Target, a DUF1569 domain-containing protein from Chitinophagaceae: MDNLFEPTTADVVISRLEKIQLTTQPRWGKMNAAQMMAHCQATFEVFFGEKRLKRGLPAILFGKMAKKKLFINKPWPKNLPTAREFKIADQRDMLQEKAKLVSLIKRFSTEGYMITETIHPFFGKMSSQEWAMFAYKHLDHHLTQFGA
Starting binder, a nanobody (VHH): EVQLLESGGGLVQAGDSLRLSCAASGRTSSIYTVGWFRQAPGKEREFVAAIRWRSGYTYYADSVKGRFTISRDNAKNTVYLQMNSLKPEDTAIYYCAAQDLRRVGYYGDEESYAYWGQGTQVTVSS

Everything here is computed: a structure prediction model supplies both the poses and the rankings, and no assay has tested them. Residues are numbered sequentially along each chain shown, not by an antibody scheme.

The site on the target is mixed. Phe47 and Phe48 end a helix and lead into a loop of Gly49, Glu50, Lys51 and Arg52. Nearby, Met114 closes another helix, Ile115 and Thr116 follow in a loop, and a strand begins at Glu117. Greasy patches therefore sit beside charged ones.

The nanobody meets this surface with its three variable loops. In CDR1, Tyr32 packs against target Phe48 and Ile115. In CDR2, Arg52 and Tyr59 face the Gly49–Glu50 stretch. CDR3 does the most: Leu101 to Val104 run along target residues 114 to 119, Tyr106 and Tyr107 cover the charged loop, and Asp109 forms a salt bridge with target Arg52. Each design below is compared with the template, the best design so far.

## Design 1: positions 59, 102 and 103

Problem: The template has Tyr59 on target Glu50, Arg102 on Thr116, and Arg103 on Glu117 and Ile119. What do Tyr59Trp, Arg102Lys and Arg103Val do together?

Solution: The design outperforms the template in silico, and all three swaps are carried forward. Trp59 still packs on Glu50 but loses a hydrogen bond to it. Lys102 gains a backbone-to-backbone hydrogen bond with Glu117. Val103 now packs on Ile119 and Lys125, where an uncharged side chain probably suits a lysine neighbor better than arginine does. The three gains can't be separated.

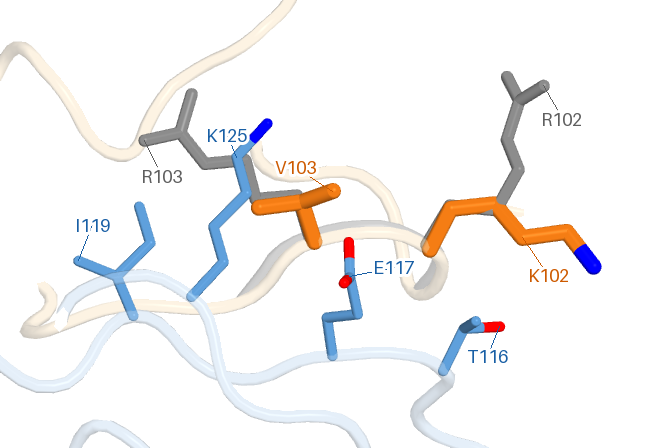
Arg103Val and Arg102Lys near target Thr116, Glu117, Ile119 and Lys125, with the old side chains gray, the new ones orange and the target's residues blue. Only one of the repeated predictions is pictured each time, with dashes for its possible hydrogen bonds; the discussion ignores those that don't recur across predictions.

## Design 2: positions 52 and 103

Problem: Binder Arg52 forms a salt bridge with target Glu50 but also sits near Arg107, a like charge. Can Arg52Thr and Val103Tyr improve on that?

Solution: This one is predicted to bind worse, so the template stays. Thr52 makes no steady contact, and Tyr103 keeps Ile119 but loses Lys125. Tyr32 and Tyr57 pick up contacts with Arg107, evidently without making up the difference. Threonine is probably too short to replace what Arg52 did, though Val103Tyr may share the blame.

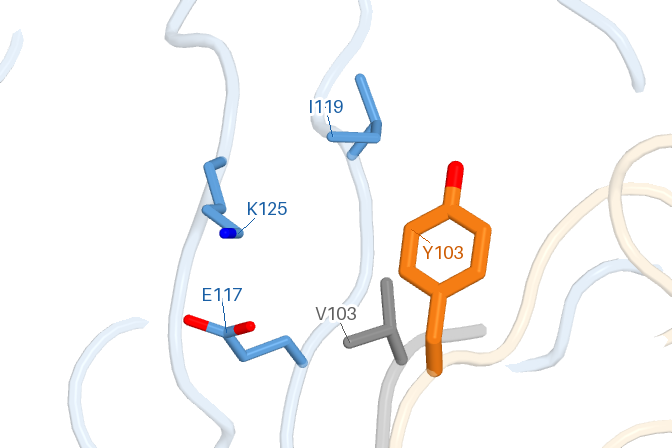
Val103Tyr beside target Glu117, Ile119 and Lys125.

## Design 3: positions 54 and 107

Problem: Arg54, in CDR2, only grazes target Met114. Tyr107, in CDR3, packs on Glu50 and pairs with Gly49 through its backbone. What follows from Arg54Pro and Tyr107His?

Solution: The pair underperforms the template in silico and is dropped. His107 keeps the backbone pairing and adds a side-chain hydrogen bond to the backbone of Gly49, but no longer packs on Glu50. Its smaller ring may simply cover less of the loop. Pro54 touches nothing steadily, and its share of the loss is unknown.

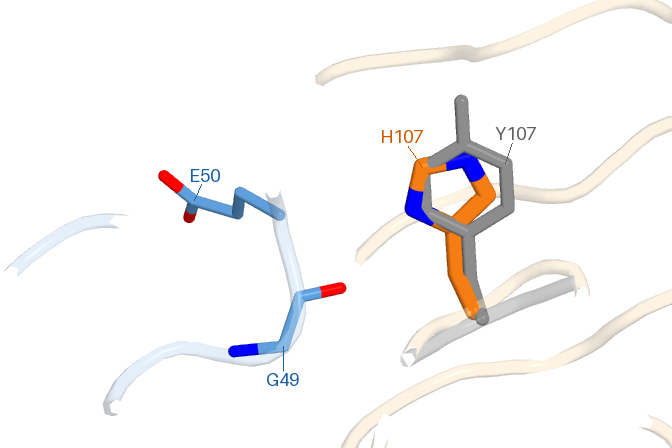
Tyr107His beside target Gly49 and Glu50.

## Design 4: positions 54, 101 and 107

Problem: Leu101 lays a greasy side chain on target Met114 and Ile115. How does the interface respond to Arg54Tyr, Leu101Gly and Tyr107Phe?

Solution: Predicted binding is worse, and none of the three is kept. Phe107 holds both of Tyr107's contacts, while Tyr54 makes no steady one. Gly101 keeps its backbone hydrogen bond with Thr116 but has no side chain to pack on Met114 and Ile115. That lost apolar contact is the likeliest cause, though this design doesn't isolate it.

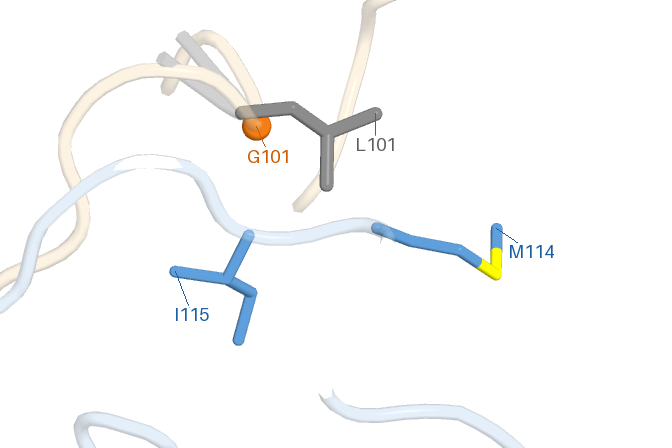
Leu101Gly beside target Met114 and Ile115.

## Design 5: positions 101 and 104

Problem: Val104 sits mid-CDR3, packing on target Ile115 and Thr118 and pairing by backbone with Glu117 and Ile119. What if it becomes lysine, with Leu101Tyr alongside Val104Lys?

Solution: The design is predicted to bind far worse, and the template stands. Tyr101 retains every contact Leu101 had. Lys104 instead reaches the backbone of Phe47 and packs on Phe48 and Ile115, losing both backbone pairings. A charged side chain is probably a poor match for such greasy neighbors, although Leu101Tyr can't be cleared.

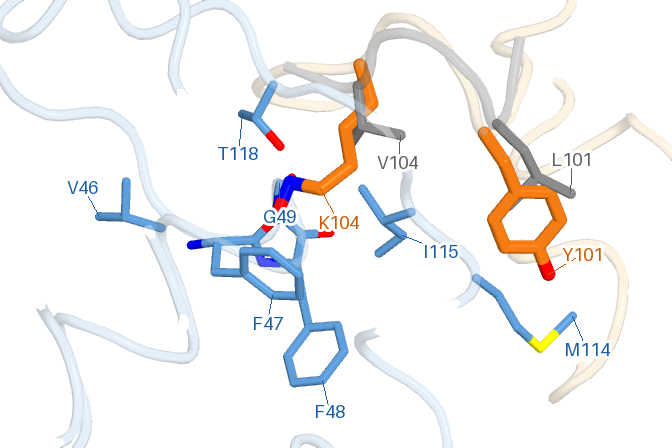
Val104Lys and Leu101Tyr among target Val46, Phe47, Phe48, Gly49, Met114, Ile115 and Thr118.

## Design 6: positions 55 and 106

Problem: Ser55, in CDR2, has no steady contact with the target, while Tyr106 packs on Glu50, Lys51 and Arg52. Do Ser55Arg and Tyr106Phe change the picture?

Solution: They do: the design outperforms the template in silico, and both swaps are carried forward. Arg55 forms a salt bridge with target Glu111 and packs on Arg107, despite the like charge there. Phe106 keeps all three of the tyrosine's contacts. The new salt bridge is the plausible source of the gain, but the swaps were not tried apart.

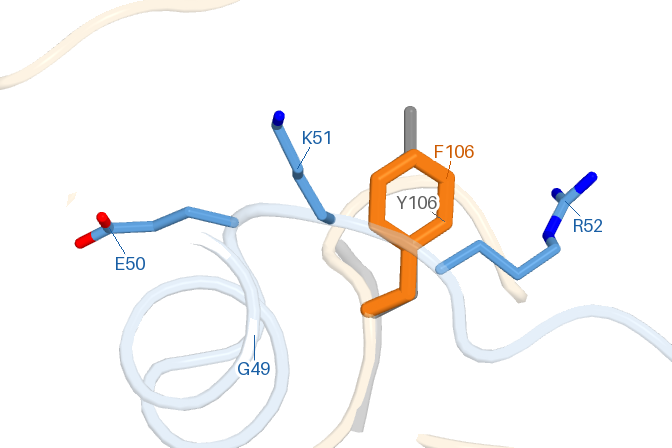
Tyr106Phe over target Gly49, Glu50, Lys51 and Arg52.

## Design 7: positions 33, 52 and 101

Problem: Thr33, in CDR1, makes no steady contact, Arg52 still sits near target Arg107, and Leu101 now packs on Met114 alone. What do Thr33Pro, Arg52Gln and Leu101Phe add up to?

Solution: A design predicted to bind worse, so nothing is kept. Phe101 regains Ile115, and Gln52 keeps a hydrogen bond to Glu50 but loses the salt bridge. Farther along CDR3, Val103 lets go of Ile119 and Val104 loses its backbone pairing there. These contacts don't show which swap is responsible.

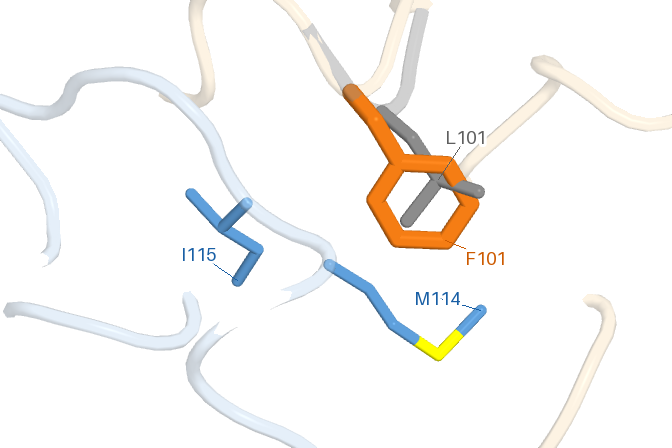
Leu101Phe beside target Met114 and Ile115.

## Design 8: positions 52 and 100

Problem: Arg52Gln returns, this time with Asp100Thr, at a CDR3 position without steady target contact. Does glutamine fare differently in this company?

Solution: Yes. The design is predicted to bind better than the template, and both swaps are carried forward. Gln52 hydrogen-bonds to both target Glu50 and Arg107, perhaps helped by no longer placing a positive charge beside Arg107. Arg54 now packs on Met114, and Tyr57 on Glu50. Thr100 still touches nothing steadily, so its contribution is unclear.

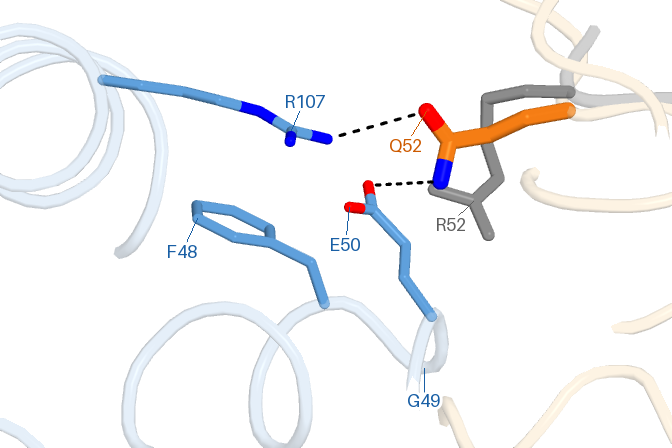
Arg52Gln among target Phe48, Gly49, Glu50 and Arg107.

## Design 9: positions 101, 103 and 107

Problem: Three CDR3 positions change at once: Leu101Pro, Val103Tyr and Tyr107Ile. Can the loop absorb them?

Solution: Not according to the model, which ranks the design far worse; the template remains. Tyr103 spreads over Glu117, Thr118 and Ile119. Against that, Pro101 loses Met114, Ile107 loses Glu50, Trp59 also leaves Glu50, and Val104 drops its pairing with Ile119. Losing packing at several points probably outweighs the one broader contact, but no single swap can be blamed.

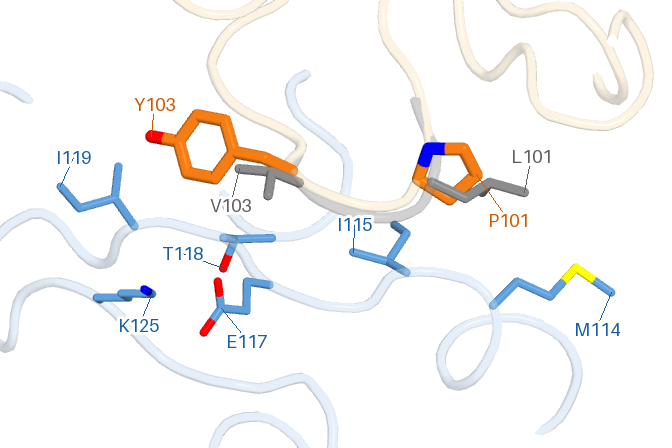
Val103Tyr and Leu101Pro along target Met114, Ile115, Glu117, Thr118, Ile119 and Lys125.

## Design 10: positions 55 and 101

Problem: Arg55 bridges to target Glu111, and Leu101 packs on Met114. What happens with Arg55Leu and Leu101Gly?

Solution: The design underperforms by a wide margin in silico, and the template is unchanged. Leu55 still packs on Arg107 but, being uncharged, can't hold the salt bridge. Neighboring Arg54 takes up a bridge to Glu111, apparently not enough to compensate. Gly101 gives up Met114 as well, so the two losses are entangled.

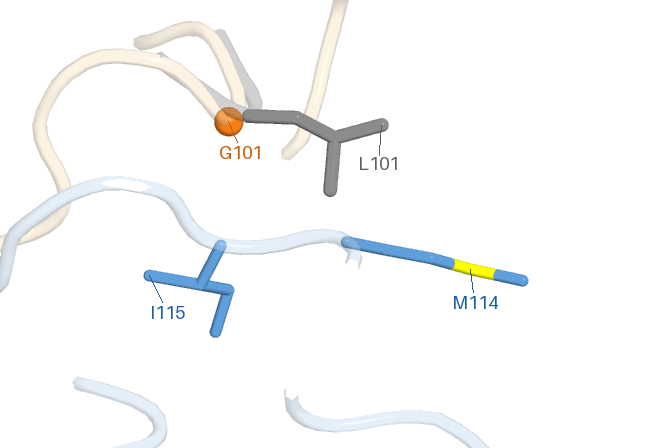
Leu101Gly beside target Met114 and Ile115.

## Design 11: positions 102 and 112

Problem: Lys102 pairs with target Glu117 through its backbone, and Ser112, late in CDR3, comes only marginally near Ile119. Are Lys102Tyr and Ser112Thr tolerated?

Solution: Predicted binding is far worse, and neither is kept. The model doesn't settle on a trustworthy arrangement, so there are no new contacts to read. The old ones don't explain so large a drop either.

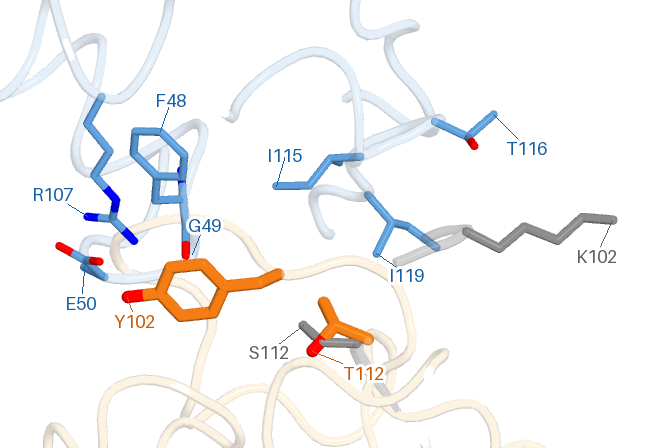
Lys102Tyr and Ser112Thr laid onto the earlier design's pose, with target Phe48, Gly49, Glu50, Arg107, Ile115, Thr116 and Ile119.

## Design 12: positions 32, 55 and 102

Problem: Tyr32 packs on target Phe48 and Ile115, and its side chain hydrogen-bonds to the backbone of Phe48. What do Tyr32Phe, Arg55Lys and Lys102Asp do?

Solution: The design is predicted to bind far worse, and the template holds. Again the predicted pose is too uncertain to interpret. Phenylalanine lacks the hydroxyl needed for Tyr32's hydrogen bond, which may matter, but Arg55Lys and Lys102Asp changed at the same time.

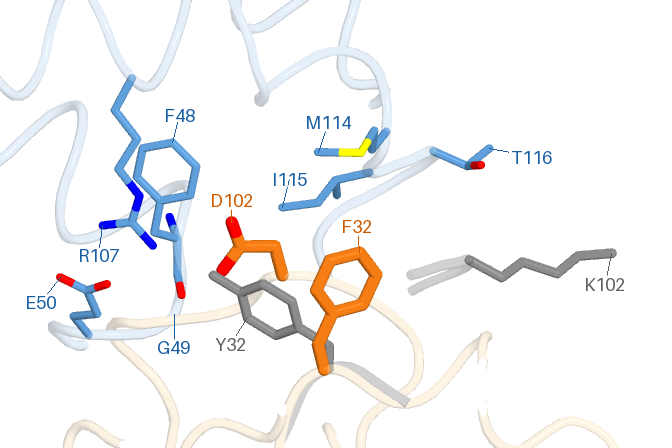
Lys102Asp and Tyr32Phe laid onto the earlier design's pose, with target Phe48, Gly49, Glu50, Arg107, Met114, Ile115 and Thr116.

## Design 13: positions 54 and 107

Problem: Arg54 now packs on target Met114, and Tyr107 still covers Glu50. Does the interface notice Arg54Lys and Tyr107Phe?

Solution: Hardly. The design performs on a par with the template in silico, and the template is retained. Lys54 loses Met114, while Phe107 keeps both the packing on Glu50 and the backbone pairing with Gly49. The aromatic ring probably matters more at 107 than the hydroxyl.

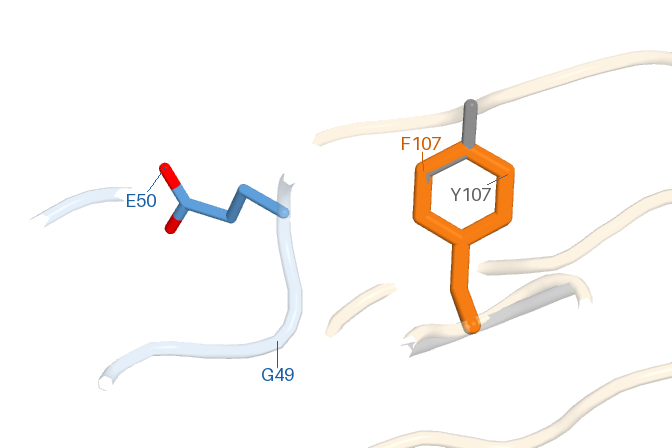
Tyr107Phe beside target Gly49 and Glu50.

## Design 14: positions 55 and 106

Problem: What if the charge at 55 becomes a large aromatic and the aromatic at 106 becomes small and polar, through Arg55Trp and Phe106Ser?

Solution: The design is predicted to bind far worse, so both are set aside. No reliable pose emerges. Tryptophan carries no charge to pair with target Glu111, a likely handicap, but serine also replaces the ring that covered Glu50, Lys51 and Arg52.

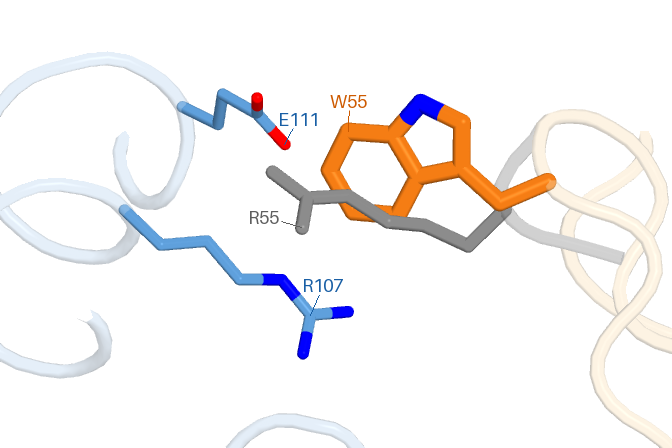
Arg55Trp laid onto the earlier design's pose, with target Arg107 and Glu111.

## Design 15: positions 107 and 109

Problem: Binder Asp109 forms a salt bridge with target Arg52, next door to Tyr107's contacts. What do Tyr107Trp and Asp109Gly do there?

Solution: They leave the design far behind the template in silico, and neither is kept. Trp107 loses both Gly49 and Glu50. Gly109 has no charge to offer Arg52. The damage spreads: Tyr32 leaves Phe48, and binder Gln52 loses its hydrogen bonds to Glu50 and Arg107. Tryptophan may be too bulky here, though Asp109Gly clouds the verdict.

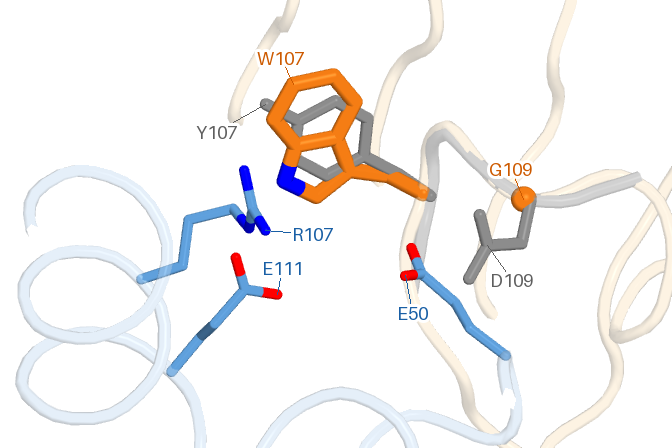
Tyr107Trp and Asp109Gly, with the old binder laid onto the new pose, near target Glu50, Arg107 and Glu111.

## Design 16: positions 105 and 112

Problem: Gly105 and Ser112 both lie at the fringe of the contact, near target Ile119. Is there room for Gly105Leu and Ser112Asp?

Solution: The prediction says no: binding is expected to be far worse, and the template stands. The pose is again unreliable. Leucine's added bulk at a glycine position is one possible reason, but the contacts can't confirm it.

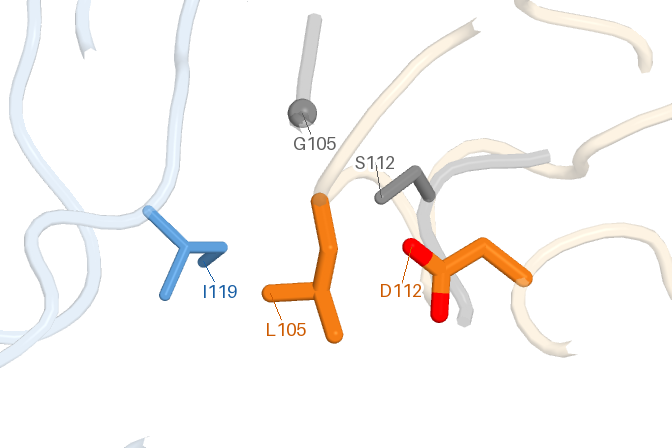
Gly105Leu and Ser112Asp near target Ile119.

## The best design

The overall best is Design 8, predicted to bind far better than the starting nanobody. It carries Arg52Gln, Ser55Arg, Tyr59Trp, Asp100Thr, Arg102Lys, Arg103Val and Tyr106Phe.

Best design: EVQLLESGGGLVQAGDSLRLSCAASGRTSSIYTVGWFRQAPGKEREFVAAIQWRRGYTWYADSVKGRFTISRDNAKNTVYLQMNSLKPEDTAIYYCAAQTLKVVGFYGDEESYAYWGQGTQVTVSS

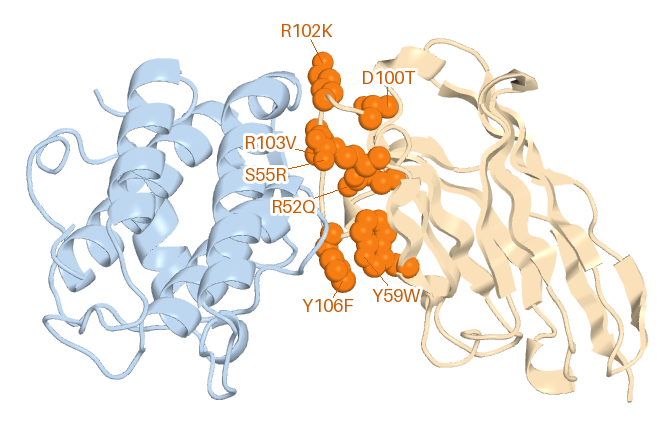
The whole final complex, with the target pale blue, the binder pale orange and the side chains that differ from the start shown as orange spheres.

## What this target wants from a binder

The predictions favor a CDR3 that pairs by backbone with target Thr116, Glu117 and Ile119 while placing modest apolar side chains beside them. Leucine at 101 and valine at 103 and 104 fill that role. Glycine or proline at 101, tyrosine at 103 and lysine at 104 appear only in designs that lose, always with other swaps.

Over the charged loop, the favored side chains are aromatic: Trp59, Phe106 and Tyr107. At 107, phenylalanine seems an acceptable stand-in, while histidine, isoleucine and tryptophan all occur in weaker designs. Asp109 is worth keeping for target Arg52.

In CDR2, position 52 favors a neutral polar side chain long enough to reach Glu50 and Arg107. Glutamine does this in the best design, though it also appears in a losing one; threonine makes no steady contact. Position 55 favors arginine, which pairs with Glu111; leucine, lysine and tryptophan all come with large predicted losses. Position 54 looks more forgiving.

Tyr32 is best left alone, as are Lys102, Gly105 and Ser112, where the swaps tried coincide with large predicted losses that the contacts don't fully explain. What to avoid, then, is stripping side chains off the greasy patch, putting charge into it, or giving up the salt bridges at its edges.